The starting design was an antibody Fv directed at Immunity protein 50 from Cytophagales, resting mostly against the target's loops. Residues are numbered sequentially along each chain, not by an antibody numbering scheme.

Target sequence: MEIELEELLSNYVVGDGQISTLKINLDYHDDSKSTTTVELFIRKRAKKDKLEKCKIELQFEKVIEVGISEDFGSSYYSDITLVKQENGSYYFSLDPYGNTGQPHADDNLVITAKSLYIHIEGKKAASDIKS

Starting design: VH: QVQLQQSGAELVKPGASVKLSCKASGYDFTDYKMYWVKQRPGQGLEWIGEIKPSSGRTNFNEKFKSKATLTVDKSSSTAYMQLSSLTSEDSAVYYCTRRDLEYYWGQGTLVTVSA VL: DIQMTQSPASLSVSVGETVTITCRASENIQYKLAWYQQKQGKSPQLLVYAANVLADGVPSRFSGSGSGTQYSLKINSLQSEDFGSYYCQHDYGRPVTFGGGTKLEIK

Predicted complex (target, then binder):
Amino acid sequence: MEIELEELLSNYVVGDGQISTLKINLDYHDDSKSTTTVELFIRKRAKKDKLEKCKIELQFEKVIEVGISEDFGSSYYSDITLVKQENGSYYFSLDPYGNTGQPHADDNLVITAKSLYIHIEGKKAASDIKS
Amino acid sequence: QVQLQQSGAELVKPGASVKLSCKASGYDFTDYKMYWVKQRPGQGLEWIGEIKPSSGRTNFNEKFKSKATLTVDKSSSTAYMQLSSLTSEDSAVYYCTRRDLEYYWGQGTLVTVSA
Amino acid sequence: DIQMTQSPASLSVSVGETVTITCRASENIQYKLAWYQQKQGKSPQLLVYAANVLADGVPSRFSGSGSGTQYSLKINSLQSEDFGSYYCQHDYGRPVTFGGGTKLEIK
Repeated sequence: MEIELEELLSNYVVGDGQISTLKINLDYHDDSKSTTTVELFIRKRAKKDKLEKCKIELQFEKVIEVGISEDFGSSYYSDITLVKQENGSYYFSLDPYGNTGQPHADDNLVITAKSLYIHIEGKKAASDIKS
Repeated sequence: QVQLQQSGAELVKPGASVKLSCKASGYDFTDYKMYWVKQRPGQGLEWIGEIKPSSGRTNFNEKFKSKATLTVDKSSSTAYMQLSSLTSEDSAVYYCTRRDLEYYWGQGTLVTVSA
Repeated sequence: DIQMTQSPASLSVSVGETVTITCRASENIQYKLAWYQQKQGKSPQLLVYAANVLADGVPSRFSGSGSGTQYSLKINSLQSEDFGSYYCQHDYGRPVTFGGGTKLEIK
């Protein structure tokens, strides 16, 4: 199920999660084809003030920048920055310097892209059923 | 079960330094940030700073930036906080706490600075 | 810095009463709020995280609520073991800050 960034940030707890996969596909011949896919295990707010585990896919397209200087000694992350910038691009970090929700020069594990598509996996509703 | 075992009480003189320890068990030490928190008697809680054990990266409350130094030893799953140039204002209980959705706290270490 | 204004500073109440403690953040902290109970001479104990999720083992008479800048902890049918101090904490920005605390005394 595809959702908007605002729905993700209001109805999900995106921090304190776990990285499932990180795929980087940079096309140096045509940068409009550059993509980065991040799959995360996070939590959805459910009724009766509970959190339910879920998996999301963040699909970044028309990637502008990828900056990573980590050894990935852990798949767990604490803080996250994910924001639509004033110029319309998307900024993402799983290792931000501060936890303000805004870009910082010392952020690590950074992806900047012109487009972002958010897909929720493990949806409990039968609407995803097809043959 | 998650446990944070802190070092014993310290009685120190003004101007000295002290190094407090927080040994973690029951989880993978590198998976979660460690916070340090100060509490003076009869007063509230103050966040000193944090350390990410996998990288050693720190972030401090500006109030404590020149007072505290945070380090880790990954091989012993132990976090350390050194407090320098001690004054009576540094007399407090100091806690380590593991950052997650659910926070886990050590038992605290009492530091008393007395002439 | 995000300031957490907690009220009341103290309360004197009887067993069986209902108590509400409030915490106001100086800016939107996006549900990144925890509540703690602290007994004399003990470390803080987590009651609520993510604004409204009860920590494991916490009695259902405790509940958290709120959004944006306004958050509350409610204790229904107060028990004698509920006396102590209560603190809110945000974990949205840096520095992490706590409310000033509420001392809950049992009559």

The heavy chain met an acidic surface, forming salt bridges from K33 to target D79, from K52 and R57 to target D95, and from R99 to target D16 and D79. The light chain lay against target R45, D49 and L51, while its CDR-L3 reached target D79, N99 and T100. All structures and binding effects here are model predictions, and experiments might show otherwise.

## Round 1: heavy 57

Heavy R57->F, in CDR-H2, was predicted to weaken binding severely. The arginine had formed a salt bridge with target D95, hydrogen-bonded to the backbone of D95 and D106, and rested against Y97. Phenylalanine kept only the Y97 contact. Although heavy L101 gained a contact with target V13, nonpolar packing apparently could not replace the charged interaction.

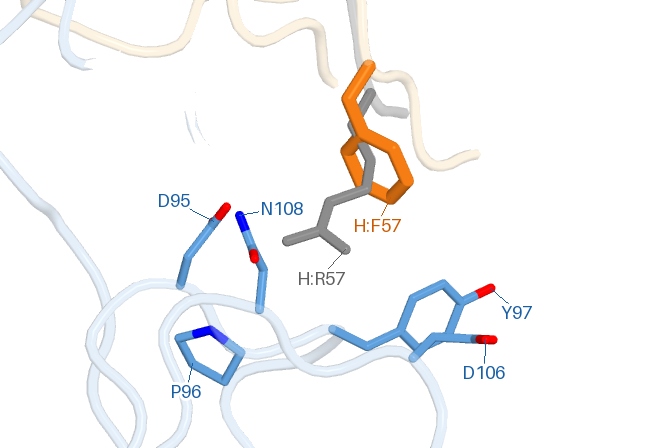
Heavy R57->F near target D95, Y97 and D106, with the old side chain in gray, the new one in orange and target residues in blue. The close-ups each come from a single predicted structure, whose polar contacts are dashed; some don't hold up in repeat predictions, and the text doesn't count them.

## Round 2: heavy 31

With heavy D31->K, in CDR-H1, computed binding went down. Aspartate had hydrogen-bonded to target S74 and lain against Y76. Lysine retained the Y76 contact but lost the bond, perhaps because it was too long to place its polar tip there. Heavy R99 also lost its hydrogen bond to the backbone of target S78.

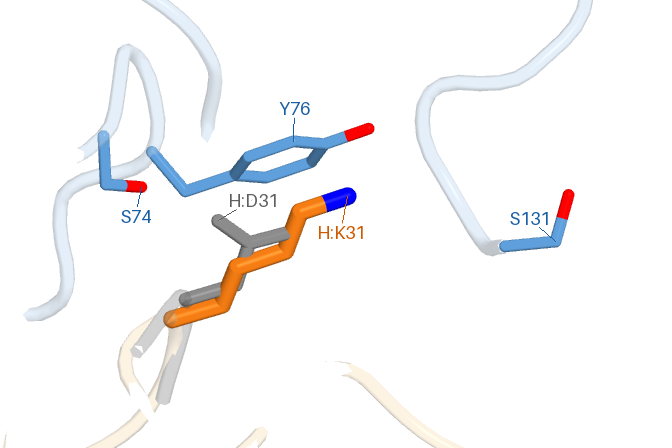
Heavy D31->K beside target S74 and Y76.

## Round 3: heavy 31

The modelled interface deteriorated sharply with heavy D31->W. Tryptophan lay against target S74 and Y76 without reproducing the hydrogen bond, and heavy R57 lost contact with target Y97. A bulky ring seemed a poor exchange for a short polar group.

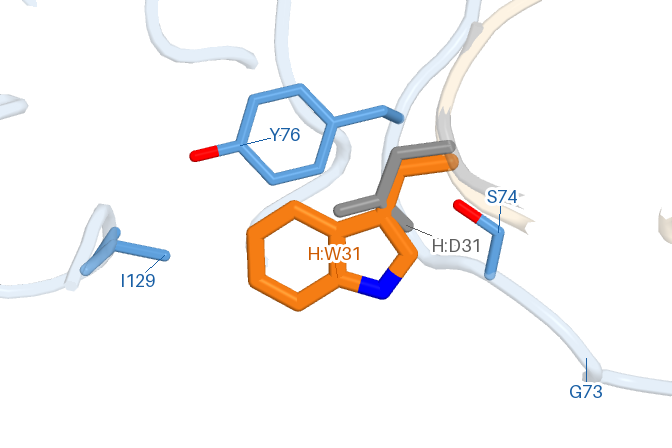
Heavy D31->W with target G73, S74 and Y76.

## Round 4: heavy 31

Heavy D31->E was predicted to be very harmful. Glutamate preserved the charge, yet it lost the hydrogen bond and only grazed target S74 and Y76. One extra methylene was apparently enough to spoil the fit, suggesting that reach mattered more than charge.

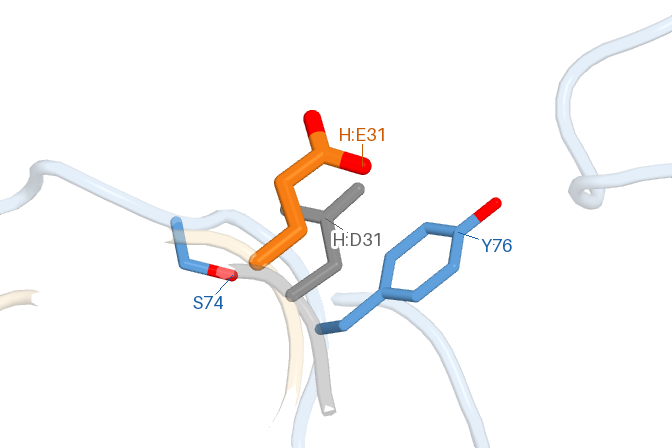
Heavy D31->E next to target S74 and Y76.

## Round 5: light 52

Light N52->D, in CDR-L2, left computed binding about the same. Asparagine had hydrogen-bonded to target R45 and D49. Aspartate formed a salt bridge with R45 but gave up the similarly charged D49, while light Y49 gained contact with target L51. The gains and losses may have cancelled, and the substitution was not kept.

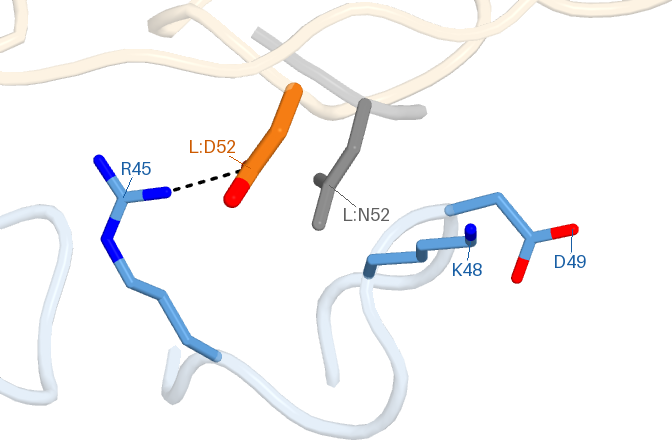
Light N52->D near target R45, K48 and D49.

## Round 6: heavy 31

Heavy D31->S was predicted to be harmless, though it brought no gain and was not adopted. Serine preserved both the hydrogen bond to target S74 and the contact with Y76. Taken with the lysine, tryptophan and glutamate variants, this implied a need for a short hydrogen-bonding side chain, charged or not.

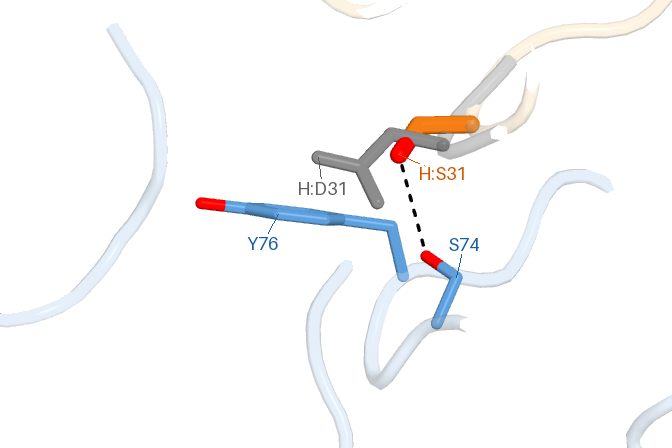
Heavy D31->S alongside target S74 and Y76.

## Round 7: heavy 57

The modelled interface was about as good with heavy R57->K, and the lead was unchanged. Lysine kept the salt bridge to target D95 but dropped arginine's backbone hydrogen bonds and Y97 contact. Light Y92 also lost its bond to target N99. Since phenylalanine had kept Y97 and fared much worse, the positive charge facing D95 appeared to be what counted.

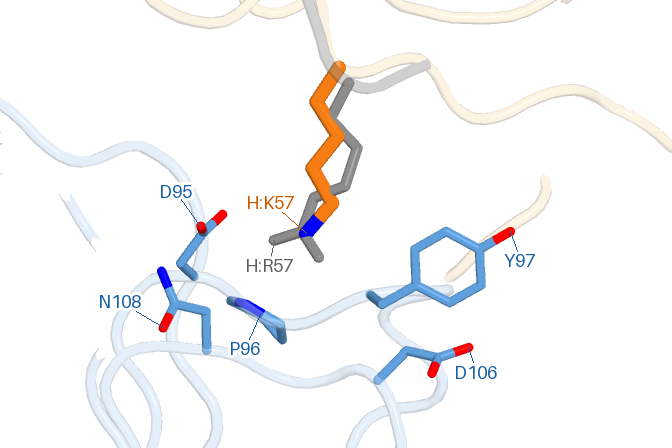
Heavy R57->K with target D95, Y97 and D106.

## Round 8: light 91

For light D91->N, in CDR-L3, computed binding hardly moved, so aspartate stayed. The original residue had hydrogen-bonded through its backbone to target N99, which the similarly sized asparagine only brushed. Neither that bond nor the negative charge seemed essential.

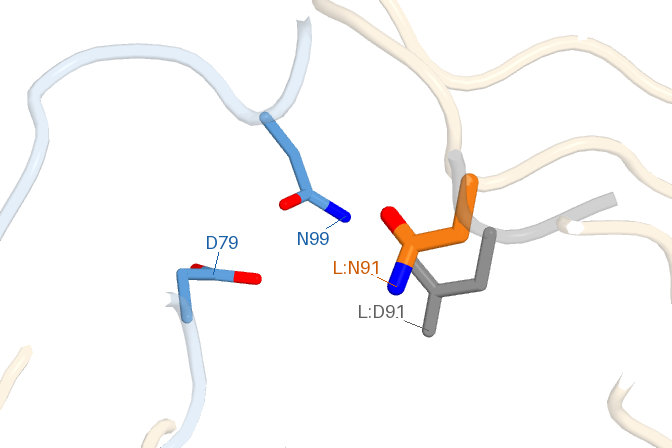
Light D91->N near target D79 and N99.

## Round 9: light 92

Light Y92->I, also in CDR-L3, had little predicted effect and was not carried forward. Tyrosine had bonded through its backbone to target N99 and had also hydrogen-bonded to the backbone of T100. Isoleucine made only slight contact with N99 and G101. Elsewhere, heavy Y32 gained contact with target K130, and heavy R57 lost its bond to target D106. The tyrosine's bonds appeared dispensable.

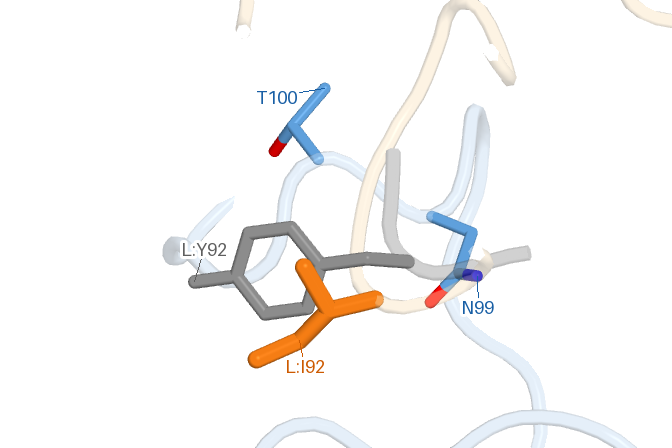
Light Y92->I beside target N99 and T100.

## Round 10: light 91

Computed binding fell steeply with light D91->Y. The variant could not be placed on the target with confidence, so no new contacts could be compared with aspartate's backbone bond to target N99. Because asparagine had been tolerated, the ring's bulk was a likelier cause than the lost charge, though this remained uncertain.

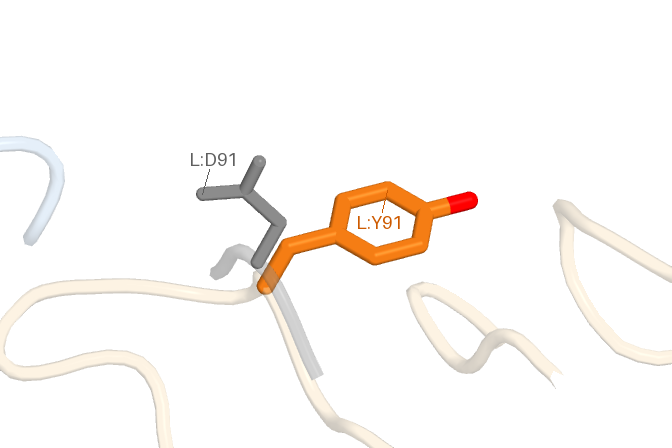
Light D91->Y laid onto the earlier design's pose, with no target residue close enough to be drawn.

## Round 11: light 31

Light Y31->F, in CDR-L1, was predicted to strengthen binding, and the variant became the current lead. Tyrosine had rested against target R45. Phenylalanine kept that contact and added one with S10, in a target helix. The hydroxyl had made no hydrogen bond to the target, so removing it may have let the ring settle better without burying an unpaired polar group.

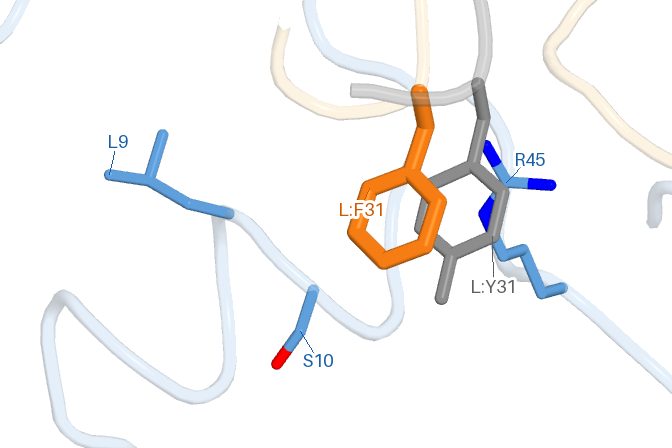
Light Y31->F with target L9, S10 and R45.

## Round 12: heavy 101

Relative to the new lead, heavy L101->N in CDR-H3 was predicted to weaken binding greatly. Leucine had nestled against target D16 and R43. Asparagine kept both contacts and added a hydrogen bond from its backbone to D16, but heavy R99 lost its bond to the backbone of target S78. Despite its charged neighbours, the position seemed to prefer a hydrophobic side chain, which can cover the nonpolar parts of such residues.

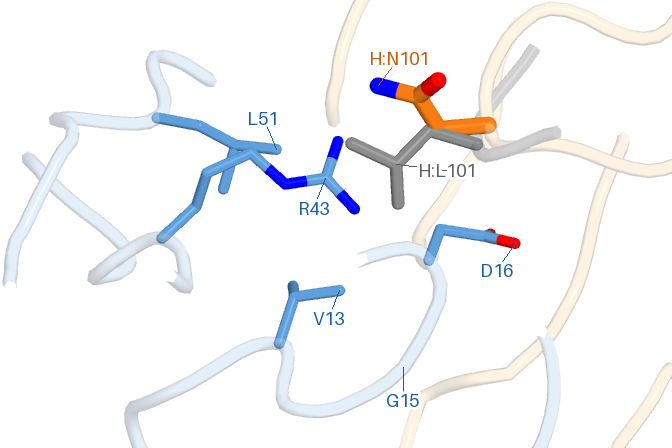
Heavy L101->N among target V13, D16, R43 and L51.

## Round 13: light 94

Light R94->T, in CDR-L3, was predicted to be neutral and was not retained. In the current lead, arginine formed a salt bridge with target D79, touched G98 and N99, and shared a backbone hydrogen bond with G98. Threonine kept that bond and added one from its side chain to the G98 backbone, possibly offsetting the lost salt bridge. Light F31 also lost contact with target S10.

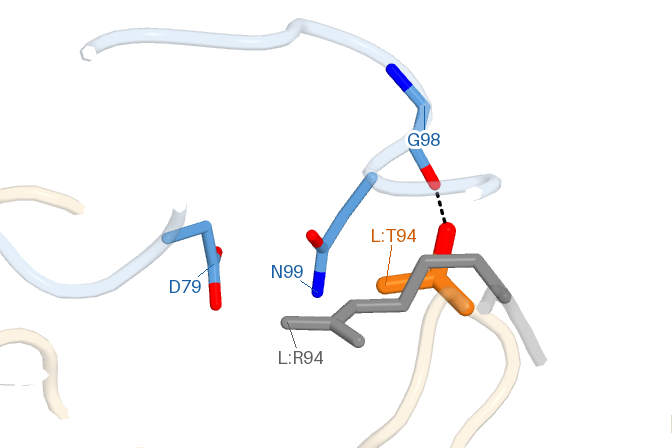
Light R94->T near target D79, G98 and N99.

## Round 14: heavy 100

The modelled interface improved with heavy D100->G, in CDR-H3, and this variant became the current lead, carrying light F31 with it. Aspartate had placed a negative charge close to target D16, whereas glycine made almost no contact. Relief of that repulsion was the likeliest explanation, although added loop flexibility could have contributed.

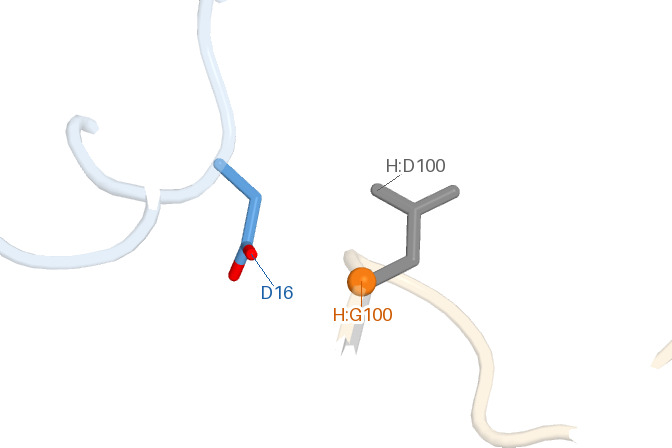
Heavy D100->G next to target D16.

## Round 15: heavy 101

Heavy L101->V was predicted to be harmful and was not kept. In the current lead, leucine spanned target D16, R43 and L51, but the shorter valine reached only R43. Light V53 gained contact with target D49, while light D91 lost its bond to target N99. Hydrophobicity alone seemed insufficient without leucine's reach.

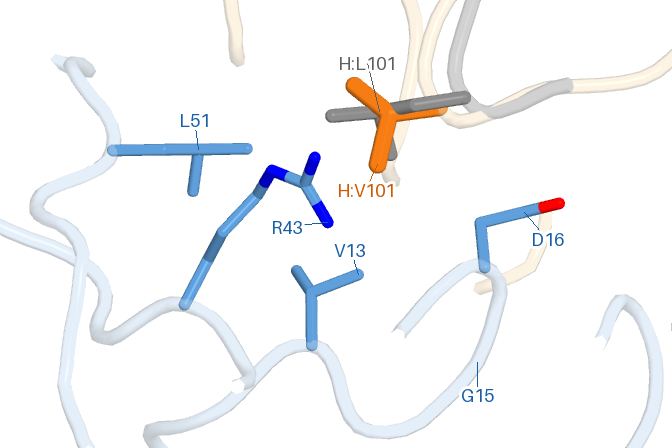
Heavy L101->V with target D16, R43 and L51.

## The resulting design

The best design combined light Y31->F / heavy D100->G. It was predicted to bind more strongly than the start, and its interface was modelled with confidence. Light F31 still lay against target R45, but the S10 contact was absent, making it a doubtful explanation for that substitution's benefit.

Final design: VH: QVQLQQSGAELVKPGASVKLSCKASGYDFTDYKMYWVKQRPGQGLEWIGEIKPSSGRTNFNEKFKSKATLTVDKSSSTAYMQLSSLTSEDSAVYYCTRRGLEYYWGQGTLVTVSA VL: DIQMTQSPASLSVSVGETVTITCRASENIQFKLAWYQQKQGKSPQLLVYAANVLADGVPSRFSGSGSGTQYSLKINSLQSEDFGSYYCQHDYGRPVTFGGGTKLEIK

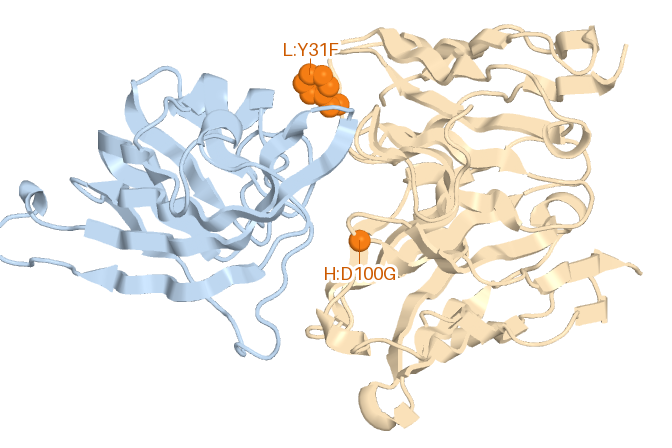
The whole final complex, with the target in pale blue, the binder in pale orange and the side chains that differ from the start as orange spheres.

## What the predictions favored

The predictions favored positive charge facing the target's aspartates. Heavy 57 accepted arginine or lysine opposite target D95, but not phenylalanine. Heavy K33, K52 and R99 supplied further salt bridges to target D79, D95 and D16, although they were never varied. At heavy 100, glycine was preferred to an acid beside target D16.

Elsewhere, fit appeared decisive. Heavy 31 favored a short hydrogen-bonding residue, aspartate or serine, against target S74 and Y76. Heavy 101 favored leucine across target D16, R43 and L51, and light 31 favored phenylalanine over tyrosine against target R45. Light 52, 92 and 94 each tolerated the alternative tried. The changes predicted to be worth avoiding were loss of the positive charge at heavy 57, long or bulky side chains at heavy 31, polar or shorter ones at heavy 101, and a large ring at light 91.